# Reading an antibody interface with ClpS

The target is the ATP-dependent Clp protease adapter protein ClpS from Crossiella: MFPVVLHDDKATQMSVVAYALAEVCRIAPEEAVRLMLLVHNEGKAEVACYTSADEAERVVAQMHFHGIDATVAVTQ

The starting binder is an antibody Fv with these heavy and light chains: VH: EVHLVESGGGLVQPGRSLRLSCAASGFTFSDNSMHWVRQAPGKGLEWVSDISSDGGSTGYADSVKGRFTVSRDNAKNSLYLQMNSLRGEDTAIYYCAKELYFGKYSIPGLMDVWGQGTTVTVSS VL: DIQMTQSPILLSASVGDRVTITCRASQSVGFFVNWYQQRTNGSPRLLIYAATILLSGVPSRFSGSGSGTDFTLTINSLQPDDEADYYCQQNFNEHSTTFGAGTRLEIK

Modelled complex:
Amino acid sequence: MFPVVLHDDKATQMSVVAYALAEVCRIAPEEAVRLMLLVHNEGKAEVACYTSADEAERVVAQMHFHGIDATVAVTQ
Amino acid sequence: EVHLVESGGGLVQPGRSLRLSCAASGFTFSDNSMHWVRQAPGKGLEWVSDISSDGGSTGYADSVKGRFTVSRDNAKNSLYLQMNSLRGEDTAIYYCAKELYFGKYSIPGLMDVWGQGTTVTVSS
Amino acid sequence: DIQMTQSPILLSASVGDRVTITCRASQSVGFFVNWYQQRTNGSPRLLIYAATILLSGVPSRFSGSGSGTDFTLTINSLQPDDEADYYCQQNFNEHSTTFGAGTRLEIK
């Protein structure tokens, strides 16, 4: 499993994060709002998890396109 | 129960000043961003100003920048709007409103509880 | 400033009707559009946030849709108490929120 983790960035508006979650990760608006608040509150949050490393890296690249700090983590 | 009560409205001449107050109860005021929204007679809603929970960040509509100042006193659970250089187009009902909370956080600009408003009339 | 263009300005309908109010943003606001109801002599009441999410206690006959620039409020099976002014609002940017000009819904 390849988790995608978003990191809070004070320069990035909360609305941009929530919209990117909906568009890139195909997360419904209610869950996108919840995850956006979690990233803001906790400094980071796992927002999606993929079985393909290539898909996880594609998602991270798309998040970077939206100006959002994101990484792929490896579950131990 | 959450309550917001505006006061300080009245009839004033153009060019004069007026200070509005909003008294808050039933929630932790010091954790809440607050807004002023106005509504001219027979017209729609117009956002005027906001202020962060600690008072450190503020915003203003272009129509009021330089003339209006929002402030708060968290010890008194009170929000204020100082309105200087008043014009006829400032005539409106002025509402205060609080942001909707999701636990301890809110979405900026999302307002769930509004006061009943205080009327400001700017007329010669 | 993001402009919110709301239509129609006036809507007349009968109890039981399905009515639709639209709102167009001058630039993308994602799904950060909220809908408010204001009855005569009343304060605004939040109905829907994030374009589609119904606030607790709001009747299920209200629904919202849209993303990007085009947004819709729908009232199914109109009731007499739905006679009111309706406003859309964008809150995409902090310290910079705007309302549509409003739609008056009259019940015949």

The site comprises the target's loop residue Gln13 and helical residues within Met14–Ala22 and Pro29–Glu42. Numbering runs sequentially along each chain, without an antibody numbering scheme. All structures and binding effects here are model predictions and should not be taken as experimental findings.

## 1. Heavy-chain F102L and Y105L, light-chain E94D

Heavy-chain Phe102 packs on the target's Leu37, while Tyr105 lies against His40 and hydrogen-bonds to Asn41. The backbone of light-chain Glu94 bonds to the target's Gln13. Do these edits loosen the predicted hold?

Yes, greatly. The model cannot place the candidate reliably. Losing two aromatic rings from CDR-H3 may be responsible, but the edits cannot be separated.

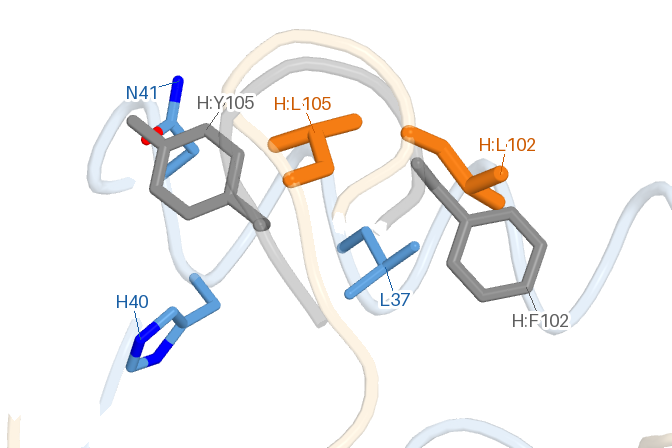
Heavy-chain F102L and Y105L near the target's Leu37, His40 and Asn41, with old side chains gray, new ones orange and target residues blue. Dashes in these pictures mark polar contacts in a single prediction; the text goes by what most predictions agree on, which may be fewer bonds.

## 2. Heavy-chain K104L, light-chain I53M and F92R

Heavy-chain Lys104 grazes the target's Asn41. Light-chain Ile53 rests on the target's Glu30, and Phe92 meets Ser15 through packing and a backbone hydrogen bond. Do the edits favor or disfavor complex formation?

Formation is predicted to be strongly disfavored. With no dependable pose, the cause is unclear, though a charged arginine may be a poor substitute for the ring at 92.

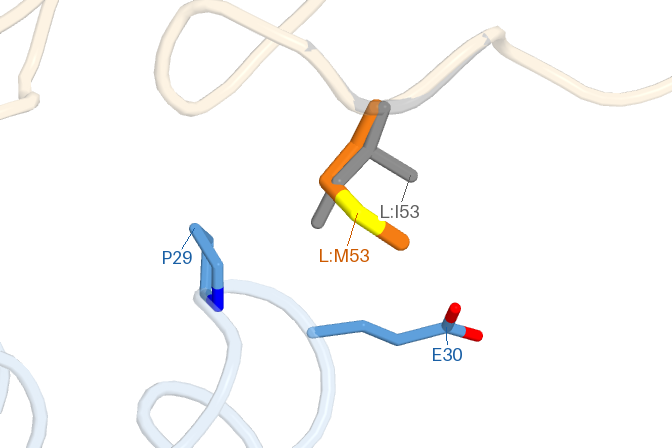
Light-chain I53M, overlaid on the earlier design's pose, beside the target's Pro29 and Glu30.

## 3. Heavy-chain F102P and I107A, light-chain S28T

Heavy-chain Phe102 covers the target's Leu37, and Ile107 brushes Val33. Light-chain Ser28 just reaches the target's Tyr19. Is this candidate an upgrade for binding?

No, it is a large predicted downgrade, and its placement is uncertain. Both heavy-chain edits remove hydrophobic bulk, and proline also restricts the backbone, so CDR-H3 may fit less well.

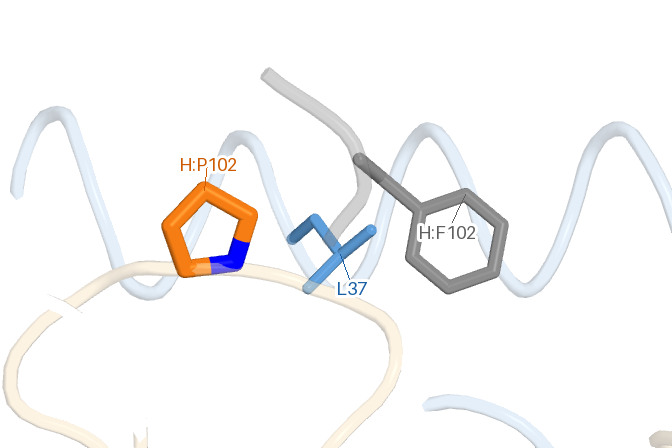
Heavy-chain F102P, overlaid on the earlier design's pose, near the target's Leu37.

## 4. Heavy-chain I107V

Ile107 in CDR-H3 has only a glancing contact with the target's Val33. Does shortening it to valine reduce the predicted hold?

No, the hold becomes firmer, and this is now the best design so far. Val107 packs on the target's Met36 and Leu37. Heavy-chain Tyr105 gains packing on the target's Leu37 and Glu42 and a hydrogen bond to Glu42, although light-chain Asn93 loses its bond to Gln13. The smaller branched side chain probably lets the loop settle against the helix.

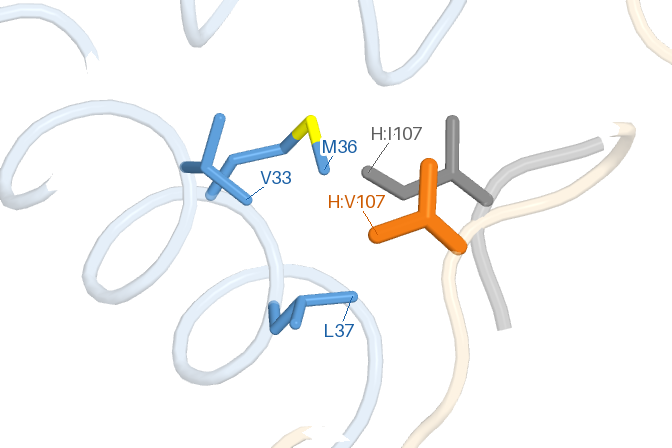
Heavy-chain I107V with the target's Val33, Met36 and Leu37.

## 5. Heavy-chain Y105L, light-chain F31W and T52W

Heavy-chain Tyr105 spans the target's Leu37, Asn41 and Glu42. Light-chain Phe31 nestles among the target's Ala18, Tyr19, Pro29 and Val33, while Thr52 skims Pro29. How do these edits affect complex formation?

The model strongly disfavors it and finds no convincing pose. Leucine cannot supply tyrosine's hydrogen bond, and the tryptophans may crowd the area around Pro29.

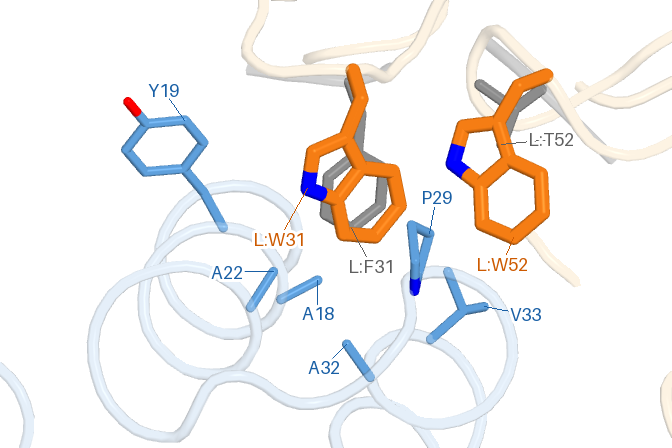
Light-chain F31W and T52W near the target's Ala18, Tyr19, Pro29 and Val33.

## 6. Heavy-chain V107A

Val107 sits on the target's Met36 and Leu37. Is alanine an upgrade over the best design so far?

No, predicted binding is far worse, with no settled pose. This lone edit suggests a lower size limit: alanine's methyl group is probably too small to support the loop against this hydrophobic patch.

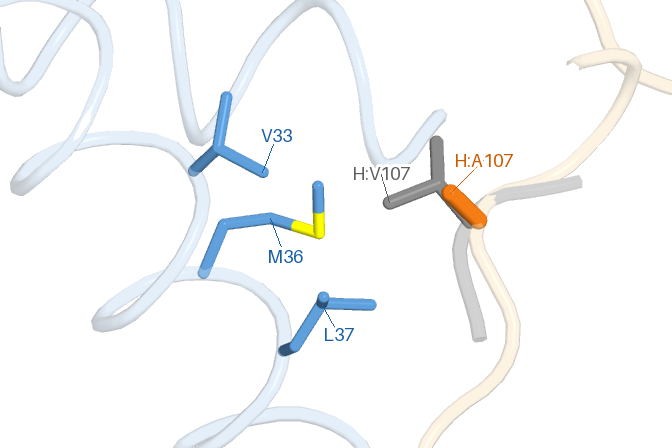
Heavy-chain V107A with the target's Val33, Met36 and Leu37.

## 7. Heavy-chain V107P, light-chain G30A

Heavy-chain Val107 contacts the target's Met36 and Leu37, and light-chain Gly30 lightly touches Tyr19. Do the edits weaken the modelled grip?

Yes, severely, and the candidate has no trustworthy pose. Adding proline and removing glycine both limit backbone shapes, so either loop could be distorted.

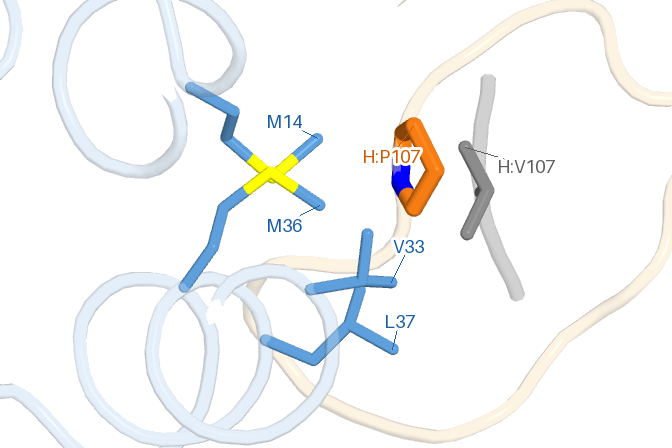
Heavy-chain V107P, overlaid on the earlier design's pose, near the target's Met14, Val33, Met36 and Leu37.

## 8. Heavy-chain L100Y and F102Y, light-chain I53V

Heavy-chain Leu100 has no lasting target contact, and Phe102 packs on the target's Leu37. Light-chain Ile53 lies against the target's Pro29 and Glu30. Is complex formation favored or disfavored?

It is favored in the prediction, and all three edits carry forward. Tyr102 packs on the target's Glu30 and Arg34 and hydrogen-bonds to Glu30. Val53 keeps the Glu30 contact, while Tyr100 makes no consistent contact. Light-chain Phe31 gains the target's Ala32 and Asn93 regains its Gln13 bond, but heavy-chain Val107 eases off Leu37. Tyrosine's hydroxyl plausibly suits this charged patch, though no single edit can take the credit.

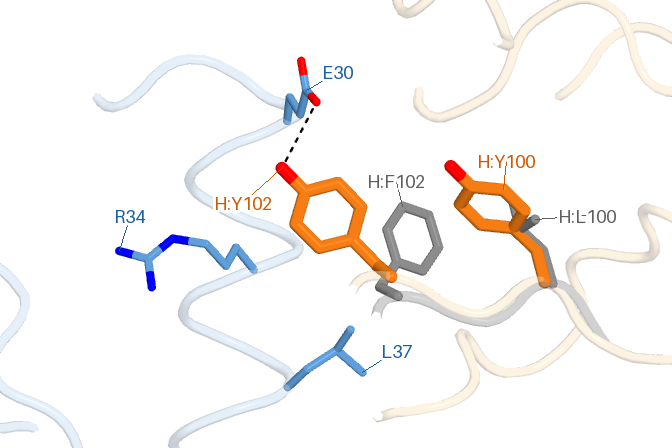
Heavy-chain F102Y and L100Y with the target's Glu30, Arg34 and Leu37.

## 9. Heavy-chain P108R

Pro108 in CDR-H3 rests on the target's Met14. Does arginine improve on the best design so far?

No, it is a predicted downgrade. Arg108 finds no stable partner, and light-chain Asn93 loses its bond to the target's Gln13. A compact nonpolar ring likely suits methionine better than a long charged side chain does, and may also brace the loop.

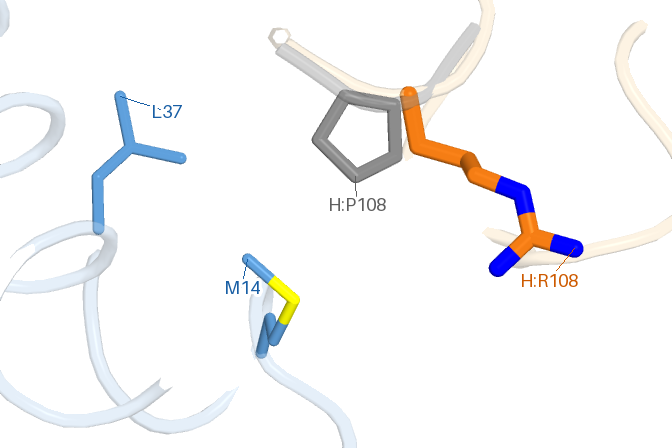
Heavy-chain P108R near the target's Met14 and Leu37.

## 10. Light-chain F92N

Phe92 in CDR-L3 packs on the target's Ser15 and bonds to it through the backbone. Does asparagine reduce the predicted hold?

Yes, by a wide margin. Asn92 keeps the backbone bond and adds hydrogen bonds to the target's Gln13 and Ser15, but the packing disappears. Exposed hydrogen bonds compete with water, and here they apparently cannot replace an aromatic surface.

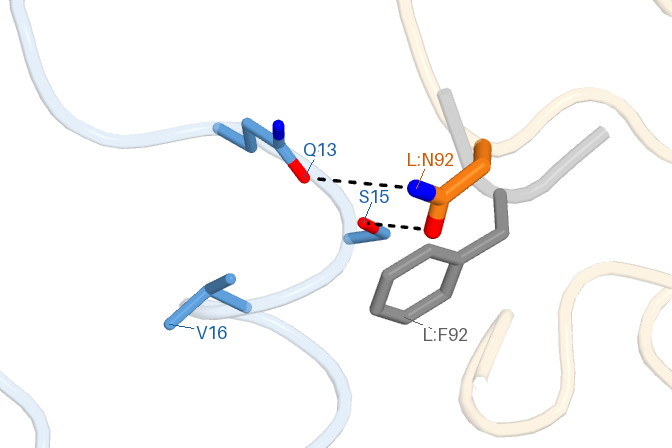
Light-chain F92N with the target's Gln13, Ser15 and Val16.

## 11. Heavy-chain Y102L and V107I, light-chain N93K

Heavy-chain Tyr102 bonds to the target's Glu30 and packs on Arg34, while Val107 now only brushes Val33 and Leu37. Light-chain Asn93 bonds to the target's Gln13. Do these edits help or hinder complex formation?

Neither: the prediction is about the same, and they are not kept. Leu102 packs on the target's Glu30, Val33, Arg34 and Leu37, Ile107 packs on Val33, and Lys93 scarcely reaches Gln13. Light-chain Phe32 gains the target's Val33 as Phe31 loses Ala32. Added packing may offset the lost hydrogen bonds. Leucine at 102, also present in the first candidate, is evidently tolerable in this setting.

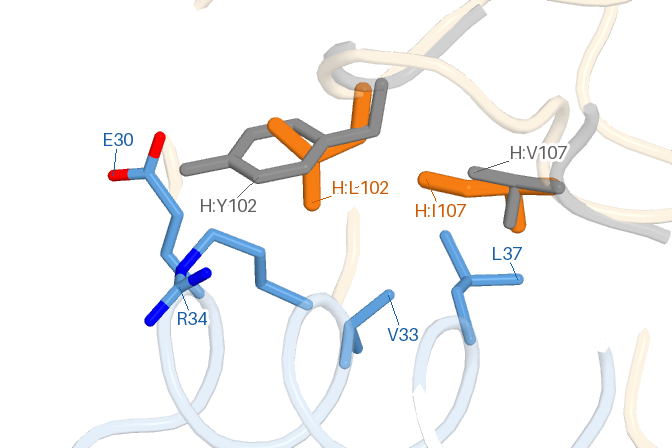
Heavy-chain Y102L and V107I with the target's Glu30, Val33, Arg34 and Leu37.

## 12. Heavy-chain Y105A, light-chain Y49H

Heavy-chain Tyr105 packs along the target's Leu37, Asn41 and Glu42, bonding to Glu42. Light-chain Tyr49, in the framework, grazes the target's Glu30. Is this pair an upgrade?

No, it is a steep predicted downgrade. Ala105 retains only Leu37, and His49 makes no steady contact. Heavy-chain Val107 regains the target's Leu37, but Tyr102 loses Glu30 and light-chain Phe31 loses Ala32. Alanine's short reach is a likely cause, although Y49H may contribute to the disruption around Glu30.

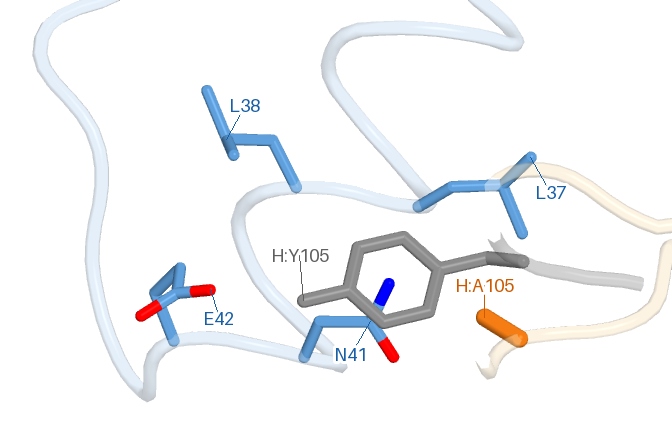
Heavy-chain Y105A with the target's Leu37, Leu38, Asn41 and Glu42.

## 13. Heavy-chain S106P, light-chain F92W

Heavy-chain Ser106 skims the target's Leu37, and light-chain Phe92 packs on and bonds to Ser15. Do the edits loosen the modelled hold?

No, it tightens, and both join the best design so far. Trp92 spreads over the target's Ser15, Val16 and Tyr19, with backbone bonds to Gln13 and Ser15. Pro106 still only skims Leu37. The broader ring offers an explanation consistent with asparagine's result at 92, but proline may also help by stiffening CDR-H3.

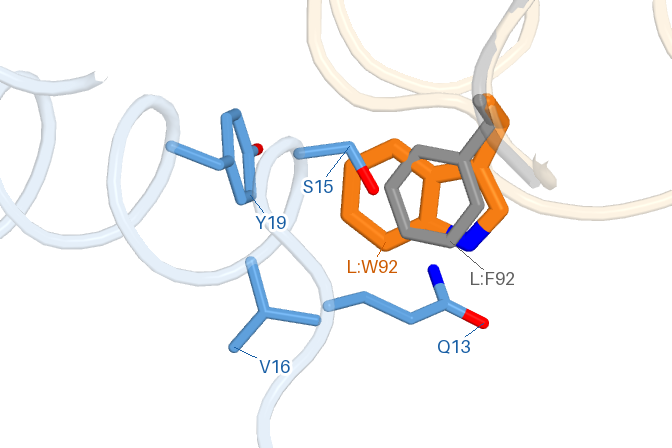
Light-chain F92W with the target's Gln13, Ser15, Val16 and Tyr19.

## 14. Heavy-chain P106M, light-chain F31V

Heavy-chain Pro106 sits at the edge of the target's Leu37. Light-chain Phe31 bridges the target's helices through Ala18, Tyr19, Ala22, Pro29 and Ala32. Do the edits favor complex formation?

No, it is heavily disfavored in the model, and no reliable pose emerges. Valine probably underfills the space between the helices, while methionine may relax CDR-H3.

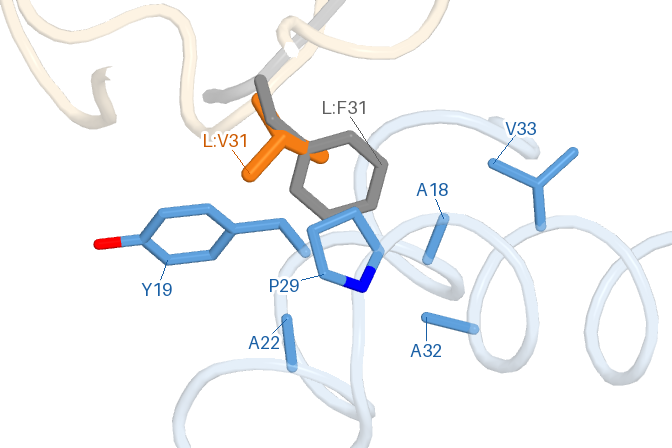
Light-chain F31V among the target's Ala18, Tyr19, Ala22, Pro29 and Ala32.

## 15. Heavy-chain Y105R, light-chain A50T and E94D

Heavy-chain Tyr105 covers the target's Leu37, Asn41 and Glu42 and bonds to Glu42. Light-chain Ala50 brushes the target's Pro29 and Val33, while Glu94 now has no regular contact. Is this candidate an upgrade?

No, predicted binding falls sharply. Arg105 keeps Leu37 and Asn41 but does not engage Glu42, despite its opposite charge. Thr50 keeps alanine's faint contacts, and Asp94 grazes the target's Gln13. Light-chain Phe31 loses the target's Ala32, and Phe32 loses Met36. Tyrosine's rigid shape may matter more than charge, though the other edits could share responsibility.

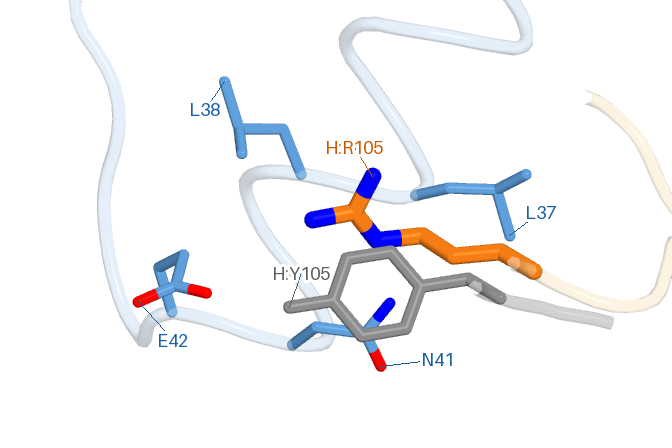
Heavy-chain Y105R with the target's Leu37, Leu38, Asn41 and Glu42.

## 16. Heavy-chain Y102D

Tyr102 bonds to the target's Glu30 and packs on Glu30, Arg34 and Leu37. Does aspartate reduce the predicted hold?

No, the hold is essentially unchanged, and the edit is not kept. Asp102 packs only on Leu37, while heavy-chain Lys104 gains a salt bridge with the target's Glu42. That may compensate, and the Glu30 hydrogen bond appears dispensable.

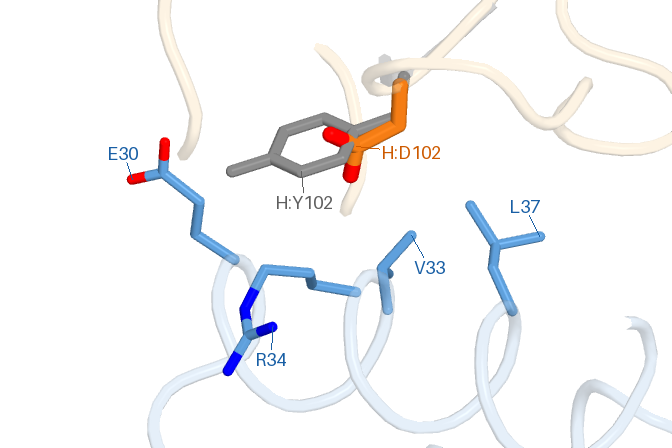
Heavy-chain Y102D with the target's Glu30, Val33, Arg34 and Leu37.

## What this target wants from a binder

The overall best is candidate 13, which has a confidently modelled interface and far better predicted binding than the start. It carries heavy-chain L100Y, F102Y, S106P and I107V, and light-chain I53V and F92W.

Its sequences are: VH: EVHLVESGGGLVQPGRSLRLSCAASGFTFSDNSMHWVRQAPGKGLEWVSDISSDGGSTGYADSVKGRFTVSRDNAKNSLYLQMNSLRGEDTAIYYCAKEYYYGKYPVPGLMDVWGQGTTVTVSS VL: DIQMTQSPILLSASVGDRVTITCRASQSVGFFVNWYQQRTNGSPRLLIYAATVLLSGVPSRFSGSGSGTDFTLTINSLQPDDEADYYCQQNWNEHSTTFGAGTRLEIK

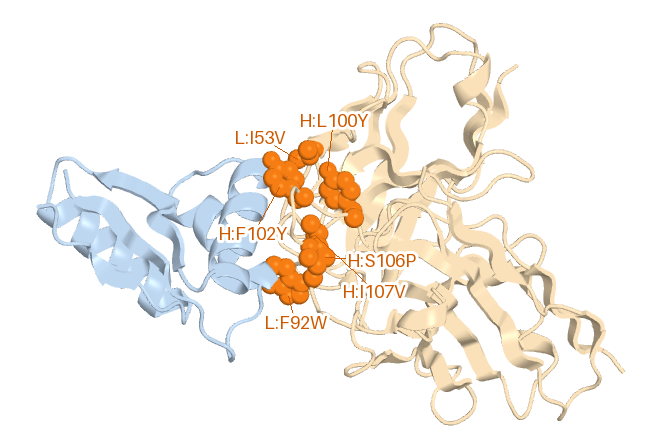
The final complex, with the target pale blue, the binder pale orange and side chains that differ from the start as orange spheres.

On the light chain, the predictions favor aromatic packing: a large ring at 92 over the target's Ser15, Val16 and Tyr19, Phe31 between the helices, and Phe32 against Ser15, Ala18 and Met36. Light-chain Asn93 and Val53 add contacts with the target's Gln13 and Glu30, respectively.

On the heavy chain, they favor Tyr105 reaching from the target's Leu37 to Glu42, a small branched hydrophobe at 107, and Pro108 against the target's Met14. Position 102 is more forgiving, with tyrosine, aspartate and, alongside other edits, leucine faring similarly.

The clearest edits to avoid, each predicted to hurt on its own, are heavy-chain V107A and P108R and light-chain F92N. Every candidate replacing heavy-chain Tyr105 or light-chain Phe31 also fares far worse, though always with accompanying edits. Overall, the predictions favor preserving well-fitted nonpolar packing over trading it for hydrogen bonds or charge.